The binder covers a mostly helical patch of a response regulator receiver protein from Hirschia, where exposed hydrophobic side chains lie among acidic ones. The binder is a nanobody of 118 residues, with three variable loops, CDR1 to CDR3, set on a framework. All structures and outcomes here are computed predictions, and none comes from an experiment.

Target sequence: MVIDNAQKSRARNPSILVVDDHANISKLVEAYIIKAGLSHIRIQHADCLEIACLKIESDTPDLILLDNLLPPHFDFRQSIKELDGAFSGPIILFSSEIPINIGEEDADQRLAAIISKDDISSKNFIETIQQQISI

Starting design: QVKLEESGGGLVQAGGSLRLSCAASGRTSGISIVGWFRQTPGKERELVAAIGVTSDLIHYADSVKGRFTISRDNAKSTVYLQMNSLKPEDTAVYYCAAKDSSRSEFYWGPGTQVTVSS

Predicted complex (target, then binder):
């Protein structure tokens, strides 16, 4: 059955899923999205990959912001492997520290962008998000 | 290969309680997590609660914390959702879903209606 694209777009605003074991990160993301005049974008949160996969299944996001350290994983590459097959949209690494050897593994090619959490207040943060959602 | 079936839905007055059951049959040995979801007409499905099958993972949506309790009985391959202090806003079709840890596949039940009257 084919759903009319115009009716589909009216029924659903774009969404970002923030995957981070610290719940305050998703609230900060939401605050900066609202400040930028983008309050139509829905912000979802998952504190672990198991919950992220359930939320992807129920309401597939348009963008994932993925933390590097997401217990029990010490490296975003392990998290990418668990997300592989469940989510095909853009993933941004959103981390306090950017790994030095990034670009050296196949999992690194899955990333659409890399943003430091220190840059959450920057114009670059908002511009990067808009590039991934409004193509 | 895995079949899920919800039961326990119905009509209840605000402030009341219901217990939902999600019974699994078939090849359940690879299932790592079970979640309860709900959907109202015109809205996306919302994850309500989740429980790890062999782990201590338990998750609740903020809207149900303190009112709903998820639990499991592995011998019966059944997950329960105890819903207390029900509100009209809890009215929805409730679905259970299970994920195999080695695959991207989800198995869904057909859903059970919960209606909370004011």
């Amino acid at each position: 059955m084919v759903i009319d694209n115009a009716q589909k777009s009216r029924a659903r605003n774009p969404s970002i899923l923030v995957v981070d074991d610290h719940a305050n990160i998703s609230k900060l993301v939401e605050a900066y999205i609202i400040k930028a005049g983008l309050s139509h974008i829905r912000i979802q949160h998952a504190d672990c990959l198991e919950i992220a996969c359930l939320k992807i299944e129920s309401d597939t996001p348009d963008l994932i912001l993925l933390d590097n350290l997401l217990p029990p994983h010490f490296d975003f590459r392990q998290s990418i492997k668990e997300l592989d097959g469940a989510f095909s949209g853009p993933i941004i690494l959103f981390s306090s520290e950017i790994p030095i050897n990034i670009g050296e593994e196949d999992a690194d090619q899955r990333l659409a962008a890399i943003i430091s959490k220190d840059d959450i207040s920057s114009k670059n943060f908002i511009e990067t998000i808009q590039q991934q959602i409004s193509i | 290969q895995v079949k899920l079936e919800e039961s326990g839905g119905g009509l209840v007055q605000a402030g009341g309680s219901l217990r939902l059951s999600c019974a699994a049959s078939g090849r359940t040995s690879g299932i790592s997590i079970v979640g309860w979801f709900r959907q109202t007409p015109g809205k996306e499905r919302e994850l309500v609660a989740a429980i790890g099958v062999t782990s201590d993972l338990i998750h609740y949506a903020d809207s149900v914390k303190g009112r709903f309790t998820i639990s499991r009985d592995n011998a019966k391959s059944t997950v329960y959702l105890q819903m207390n202090s029900l509100k009209p806003e809890d009215t929805a079709v409730y679905y259970c879903a299970a994920k195999d840890s080695s695959r991207s596949e989800f198995y869904w039940g057909p859903g059970t209606q919960v209606t909370v009257s004011s």

Numbering runs sequentially along each chain and follows no antibody scheme. Mutations are always in the binder, and each variant is compared with the working design, the best found up to that point.

## Variant 1: positions 57 and 99

Mutating leucine 57 to isoleucine in CDR2 and lysine 99 to arginine in CDR3 is computed to be favorable. Ile57 keeps the leucine's contacts with target Glu50 and Ile51 and adds Cys48. Arg99, like the lysine, lies against target Cys53, but also forms a salt bridge with Glu50, which gains a hydrogen bond from binder Ser32. Arginine's longer reach plausibly suits this acidic spot, although either mutation could account for the gain. Both are carried forward.

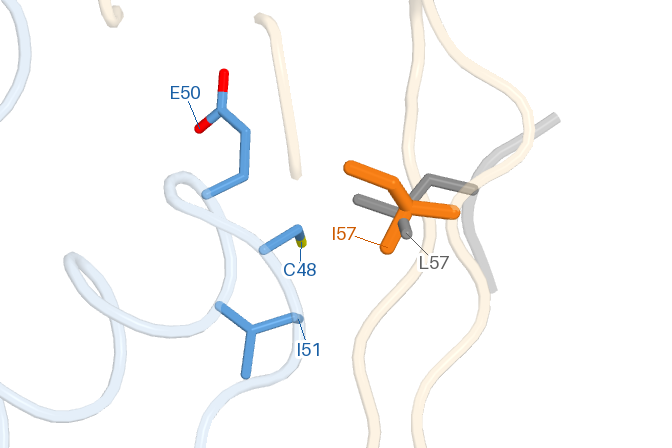
Leucine 57 to isoleucine beside target Cys48, Glu50 and Ile51, with the old side chain gray, the new one orange and target residues blue. These views use one predicted model apiece and draw its polar contacts as dashes; a bond that most other predictions lack is treated as absent in the text.

## Variant 2: positions 50, 104 and 106

With alanine 50 to glutamate, serine 104 to threonine and phenylalanine 106 to tyrosine, the nanobody is predicted to bind far worse. No reliable pose emerges. Ala50 in CDR2 only grazes target Ile51 and Leu54, so a glutamate may force charge against hydrophobic surface. The CDR3 contacts of Ser104 with target Gly85, and of Phe106 with Leu54 and Glu57, could also be disturbed. The working design stands.

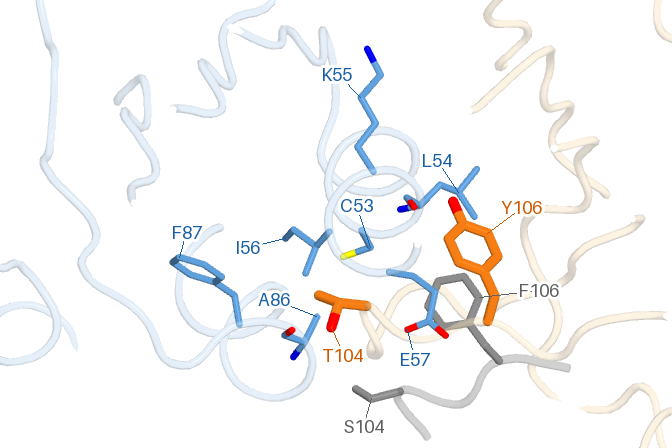
Phenylalanine 106 to tyrosine and serine 104 to threonine, overlaid on the earlier pose near target Leu54, Glu57 and Ala86.

## Variant 3: positions 34, 104 and 106

The combination of valine 34 to methionine, serine 104 to lysine and phenylalanine 106 to asparagine is predicted to bind better. Position 34 in CDR1 has no stable target contact either way. Lys104 trades the contact with target Gly85 for a hydrogen bond to the Lys81 backbone. Asn106 still touches target Leu54 and adds hydrogen bonds to Glu57 and the Cys53 backbone, which a phenyl ring cannot make. Nearby packing rearranges, with binder Ile33 moving from target Leu54 to Ile51. The new polar bonds are a likely source of the gain, and all three mutations are kept.

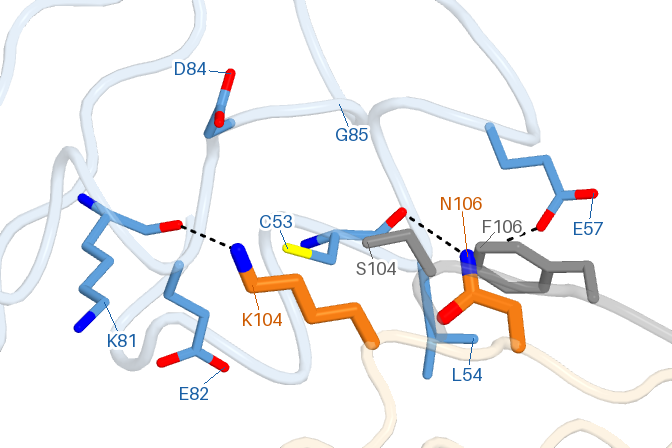
Phenylalanine 106 to asparagine and serine 104 to lysine, with target Cys53, Leu54, Glu57 and Lys81.

## Variant 4: positions 32 and 59

Serine 32 to lysine in CDR1, together with histidine 59 to threonine in CDR2, is computed to be favorable. Lys32 rests against target Glu50, as the serine does, and brings a complementary charge, though no salt bridge appears. Thr59 exchanges the histidine's packing on target Ile51 for a hydrogen bond to Asp47. Binder Ile33 also reaches target Cys48, and binder Ser101 bonds to Glu50. The benefit may be spread over these changes, and the pair joins the working design.

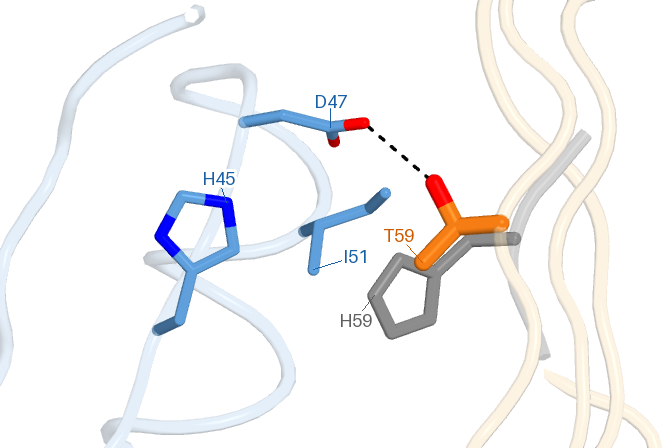
Histidine 59 to threonine, with target His45, Asp47 and Ile51.

## Variant 5: positions 59 and 104

Mutating threonine 59 to histidine and lysine 104 to glycine is computed to be unfavorable. His59 preserves the hydrogen bond to target Asp47, whereas Gly104 loses the bond to the Lys81 backbone and makes no lasting contact. That loss, perhaps with a looser CDR3, is the likelier cause. Neither mutation is kept.

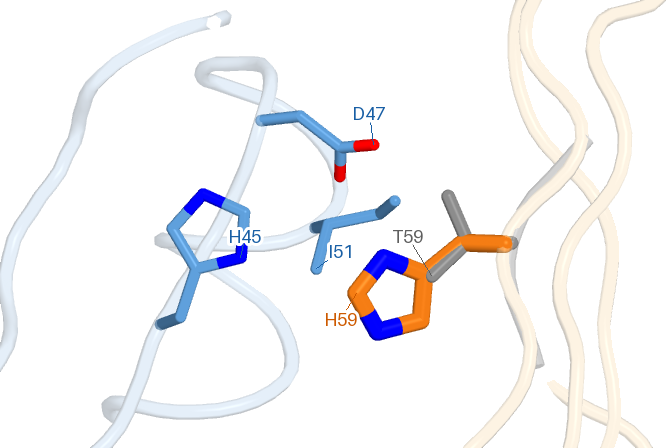
Threonine 59 to histidine, with target His45, Asp47 and Ile51.

## Variant 6: positions 33, 99 and 101

A variant carrying isoleucine 33 to glutamine, arginine 99 to lysine and serine 101 to glycine is predicted to bind far worse and is discarded. It cannot be placed with confidence. In the working design, Ile33 covers target Cys48, Glu50 and Ile51. Arg99 lies across target Glu50, Cys53 and Leu54, its salt bridge now going to Glu82, while Ser101 bonds to both glutamates. The mutations probably weaken hydrophobic packing and this polar network at once.

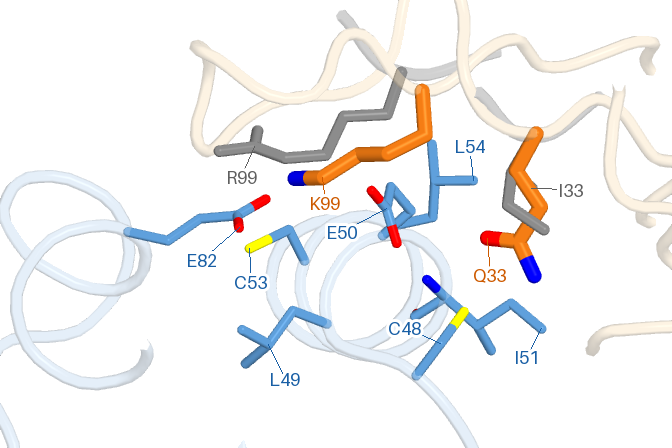
Isoleucine 33 to glutamine and arginine 99 to lysine, overlaid on the earlier pose near target Cys48, Glu50, Ile51 and Glu82.

## Variant 7: positions 59 and 106

Threonine 59 to histidine with asparagine 106 to phenylalanine is computed to be strongly unfavorable. His59 leaves target Asp47 for Ile51. Phe106 packs against target Cys53, Leu54 and Glu57, but both of the asparagine's hydrogen bonds are gone, and binder Lys32 and Ile33 lose target Glu50 and Cys48, respectively. Packing seems a poor substitute for polar bonds here, and the working design is retained.

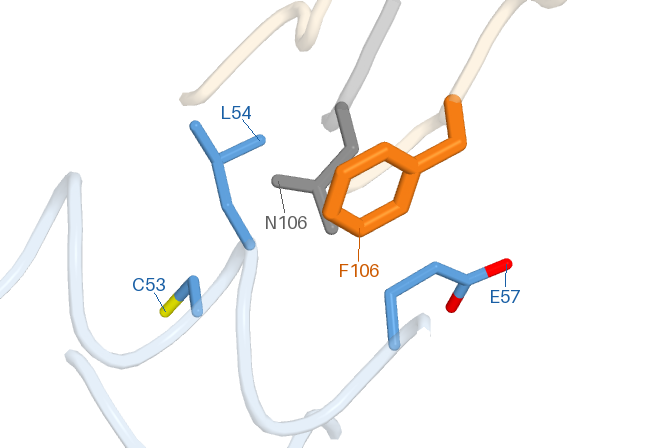
Asparagine 106 to phenylalanine, with target Cys53, Leu54 and Glu57.

## Variant 8: positions 99, 101 and 104

After arginine 99 to tyrosine, serine 101 to alanine and lysine 104 to arginine, the nanobody is predicted to bind far worse. Tyr99 covers much the same surface, but offers target Glu82 a neutral hydrogen bond in place of a salt bridge. Ala101 lacks the hydroxyl that bonds to target Glu50 and Glu82, while Arg104 keeps the bond to the Lys81 backbone. Poorer pairing with the glutamates probably explains the loss. The variant is set aside.

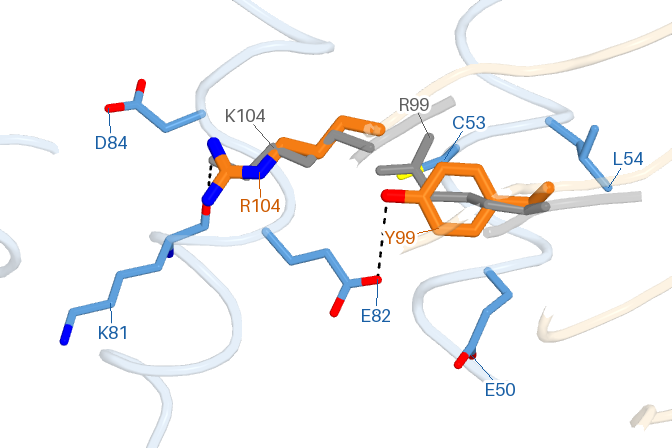
Arginine 99 to tyrosine and lysine 104 to arginine, with target Glu50, Lys81 and Glu82.

## Variant 9: positions 50, 57 and 104

Together, alanine 50 to glutamate, isoleucine 57 to threonine and lysine 104 to arginine are computed to be very unfavorable, and none is adopted. No dependable pose is found. Ala50 and Ile57 normally touch target Ile51 and Cys48, respectively, and both become more polar. Since Arg104 holds its backbone bond in variant 8, suspicion falls on CDR2, especially the glutamate shared with variant 2.

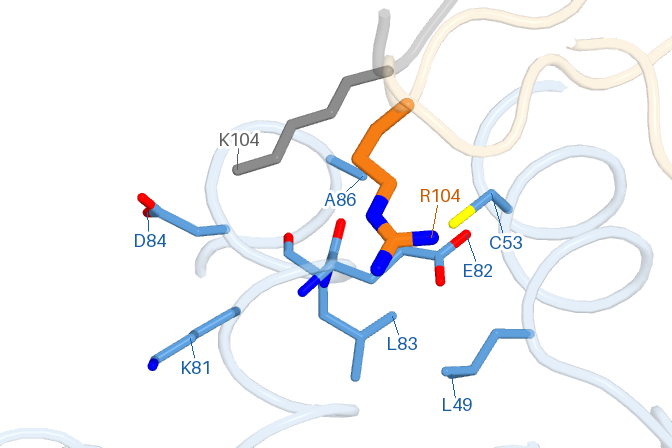
Lysine 104 to arginine, overlaid on the earlier pose near target Lys81, Glu82 and Asp84.

## Variant 10: positions 59, 97 and 99

Threonine 59 to aspartate, alanine 97 to arginine and arginine 99 to lysine give a variant that is predicted to bind far worse. Its placement is uncertain, but each mutation has a possible cost. Asp59 would face a like charge in target Asp47, Arg97 would crowd the spot where alanine meets target Leu54, and Lys99 might fall short of target Glu82. The working design is unchanged.

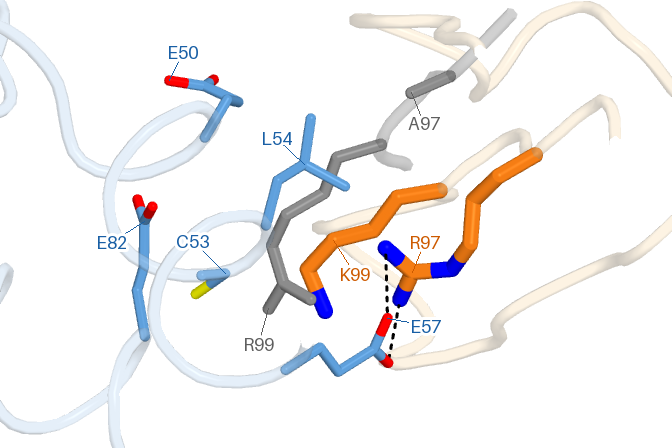
Arginine 99 to lysine and alanine 97 to arginine, with target Glu50, Leu54 and Glu82.

## Variant 11: positions 59 and 106

Mutating threonine 59 to tryptophan and asparagine 106 to leucine is computed to be strongly unfavorable. The nanobody shifts on the target. Trp59 lies against target Ile51 and Lys55 instead of bonding to Asp47, and Leu106 touches target Leu54 and Glu57 without hydrogen bonds. Leucine is close to asparagine in size, which suggests that polarity matters, although the bulky tryptophan could itself drive the shift. Both are dropped.

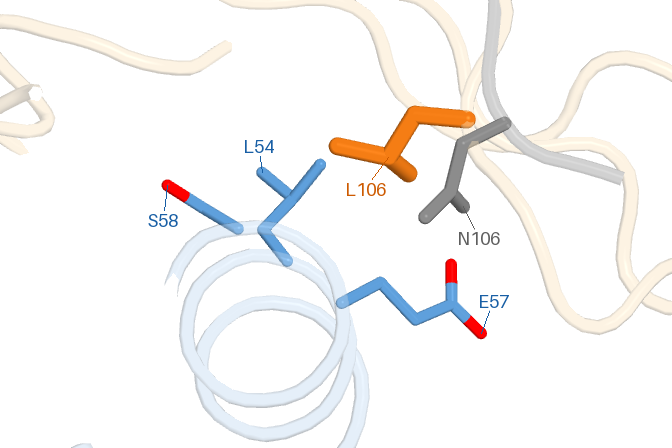
Asparagine 106 to leucine near target Leu54, Glu57 and Ser58, with the old binder overlaid on the new pose.

## Variant 12: positions 33 and 106

With isoleucine 33 to methionine and asparagine 106 to phenylalanine, the design is predicted to bind far worse. The pose moves, and Met33 retains target Glu50 but loses Cys48 and Ile51. Phe106 again replaces hydrogen bonds with packing on target Cys53, Leu54 and Glu57. The resemblance to variant 7 implicates the phenylalanine without clearing the methionine, and neither is carried forward.

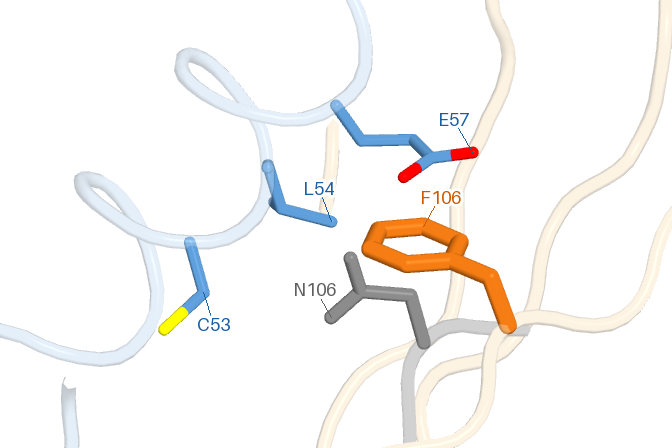
Asparagine 106 to phenylalanine beside target Cys53, Leu54 and Glu57.

## Variant 13: positions 99 and 106

Arginine 99 to leucine with asparagine 106 to proline is computed to be highly unfavorable and is not kept. No convincing complex forms. Neither new side chain can supply the polar bonds to target Glu82, Glu57 or the Cys53 backbone, and proline may also distort CDR3.

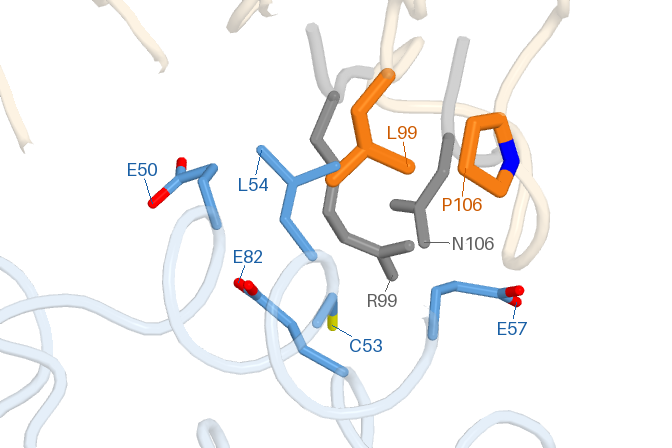
Arginine 99 to leucine and asparagine 106 to proline, with target Cys53, Glu57 and Glu82.

## Variant 14: positions 99 and 106

The pairing of arginine 99 to lysine and asparagine 106 to phenylalanine is predicted to bind far worse. The pose is unresolved, whereas variants 7 and 12 retain one with Phe106, so losing the arginine's contacts probably adds to the cost. Both residues occur in the starting design, a reminder that their effect depends on context. The working design stays.

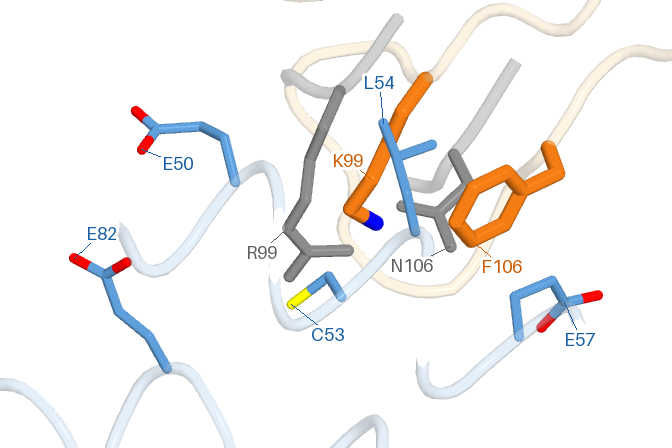
Asparagine 106 to phenylalanine and arginine 99 to lysine, with target Cys53, Glu57 and Glu82.

## Variant 15: positions 99 and 104

Combining arginine 99 to lysine with lysine 104 to glycine is computed to be very unfavorable, and the variant is rejected. It has no trustworthy pose. Gly104 accompanies a smaller loss in variant 5, which suggests that charge alone is not enough at position 99. Arginine's broad guanidinium group may be better placed to meet target Glu82.

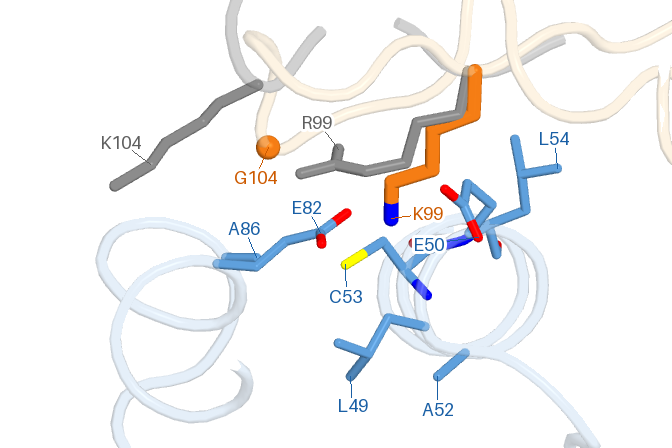
Arginine 99 to lysine and lysine 104 to glycine, overlaid on the earlier pose near target Glu50, Cys53 and Glu82.

## Variant 16: positions 101 and 104

A nanobody with serine 101 to tyrosine and lysine 104 to arginine is predicted to bind worse. Tyr101 leans on target Glu82 but loses the serine's hydrogen bonds to it and to Glu50, presumably because its hydroxyl sits too far out. Arg104 keeps the backbone bond to target Lys81 and adds packing there, making position 101 the likelier cause. Neither mutation is retained.

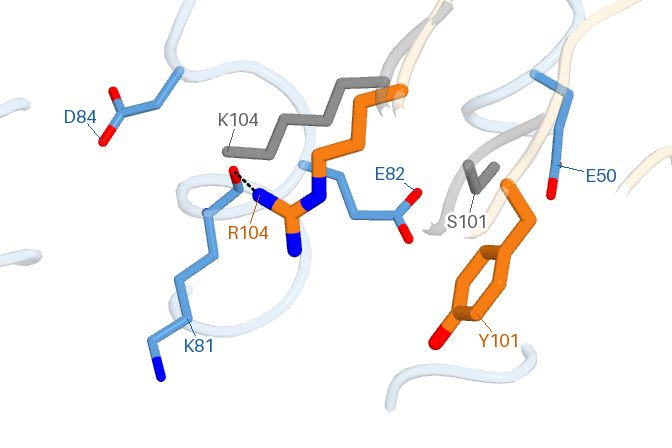
Serine 101 to tyrosine and lysine 104 to arginine, with target Glu50, Lys81 and Glu82.

## Variant 17: positions 99 and 106

Arginine 99 to aspartate with asparagine 106 to leucine is computed to be strongly unfavorable. No pose is well supported. Asp99 would put a negative charge near target Glu50 and Glu82, and the Leu106 side chain cannot bond to target Glu57 or the Cys53 backbone. The working design remains in place.

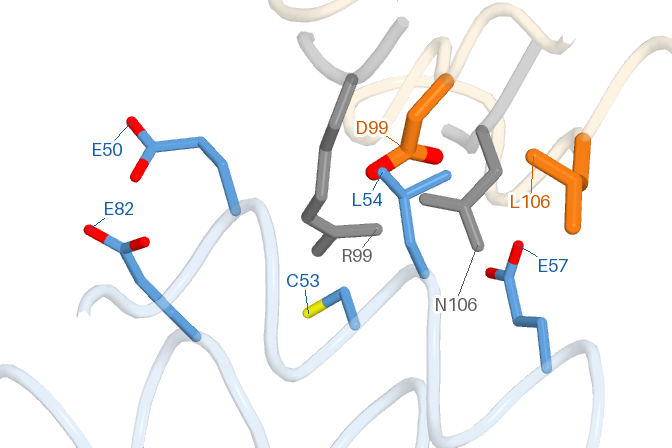
Arginine 99 to aspartate and asparagine 106 to leucine, with target Glu50, Cys53, Glu57 and Glu82.

## The resulting design and what the target favors

The best design overall is variant 4, which is predicted to bind far better than the starting design and has a confidently modelled interface. It differs from the start by Lys32, Met34, Ile57, Thr59, Arg99, Lys104 and Asn106.

Final design: QVKLEESGGGLVQAGGSLRLSCAASGRTSGIKIMGWFRQTPGKERELVAAIGVTSDIITYADSVKGRFTISRDNAKSTVYLQMNSLKPEDTAVYYCAARDSSRKENYWGPGTQVTVSS

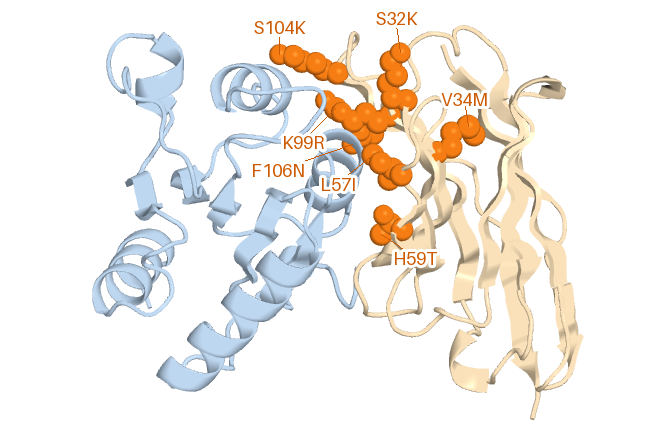
The whole final complex, with the target pale blue, the binder pale orange and side chains that differ from the start as orange spheres.

The predictions favor a hydrophobic center ringed by well-placed polar groups, although no mutation is tested alone. Binder Ile33, Ala50, Ile57 and Ala97 cover target Cys48, Ile51 and Leu54 with compact nonpolar side chains. The framework contributes too: binder Phe37 lies over target Leu54, Lys55 and Ser58, binder Trp108 bonds to target Glu57, and binder Glu44 and Asp62 form salt bridges with target Arg12 and Lys27, respectively.

Around this center, the predictions favor arginine at binder position 99 and serine at 101 for target Glu50 and Glu82, and asparagine at 106 for target Glu57 and the Cys53 backbone. They also support a long hydrogen-bond donor such as lysine at 104 for the target Lys81 backbone, threonine at 59 for target Asp47 and, more tentatively, lysine at 32 beside target Glu50. They argue against acidic residues at binder positions 50, 59 and 99, bulk at 59 and 97, glycine at 104, replacement of Arg99 or Ser101, and hydrophobic side chains in place of Asn106.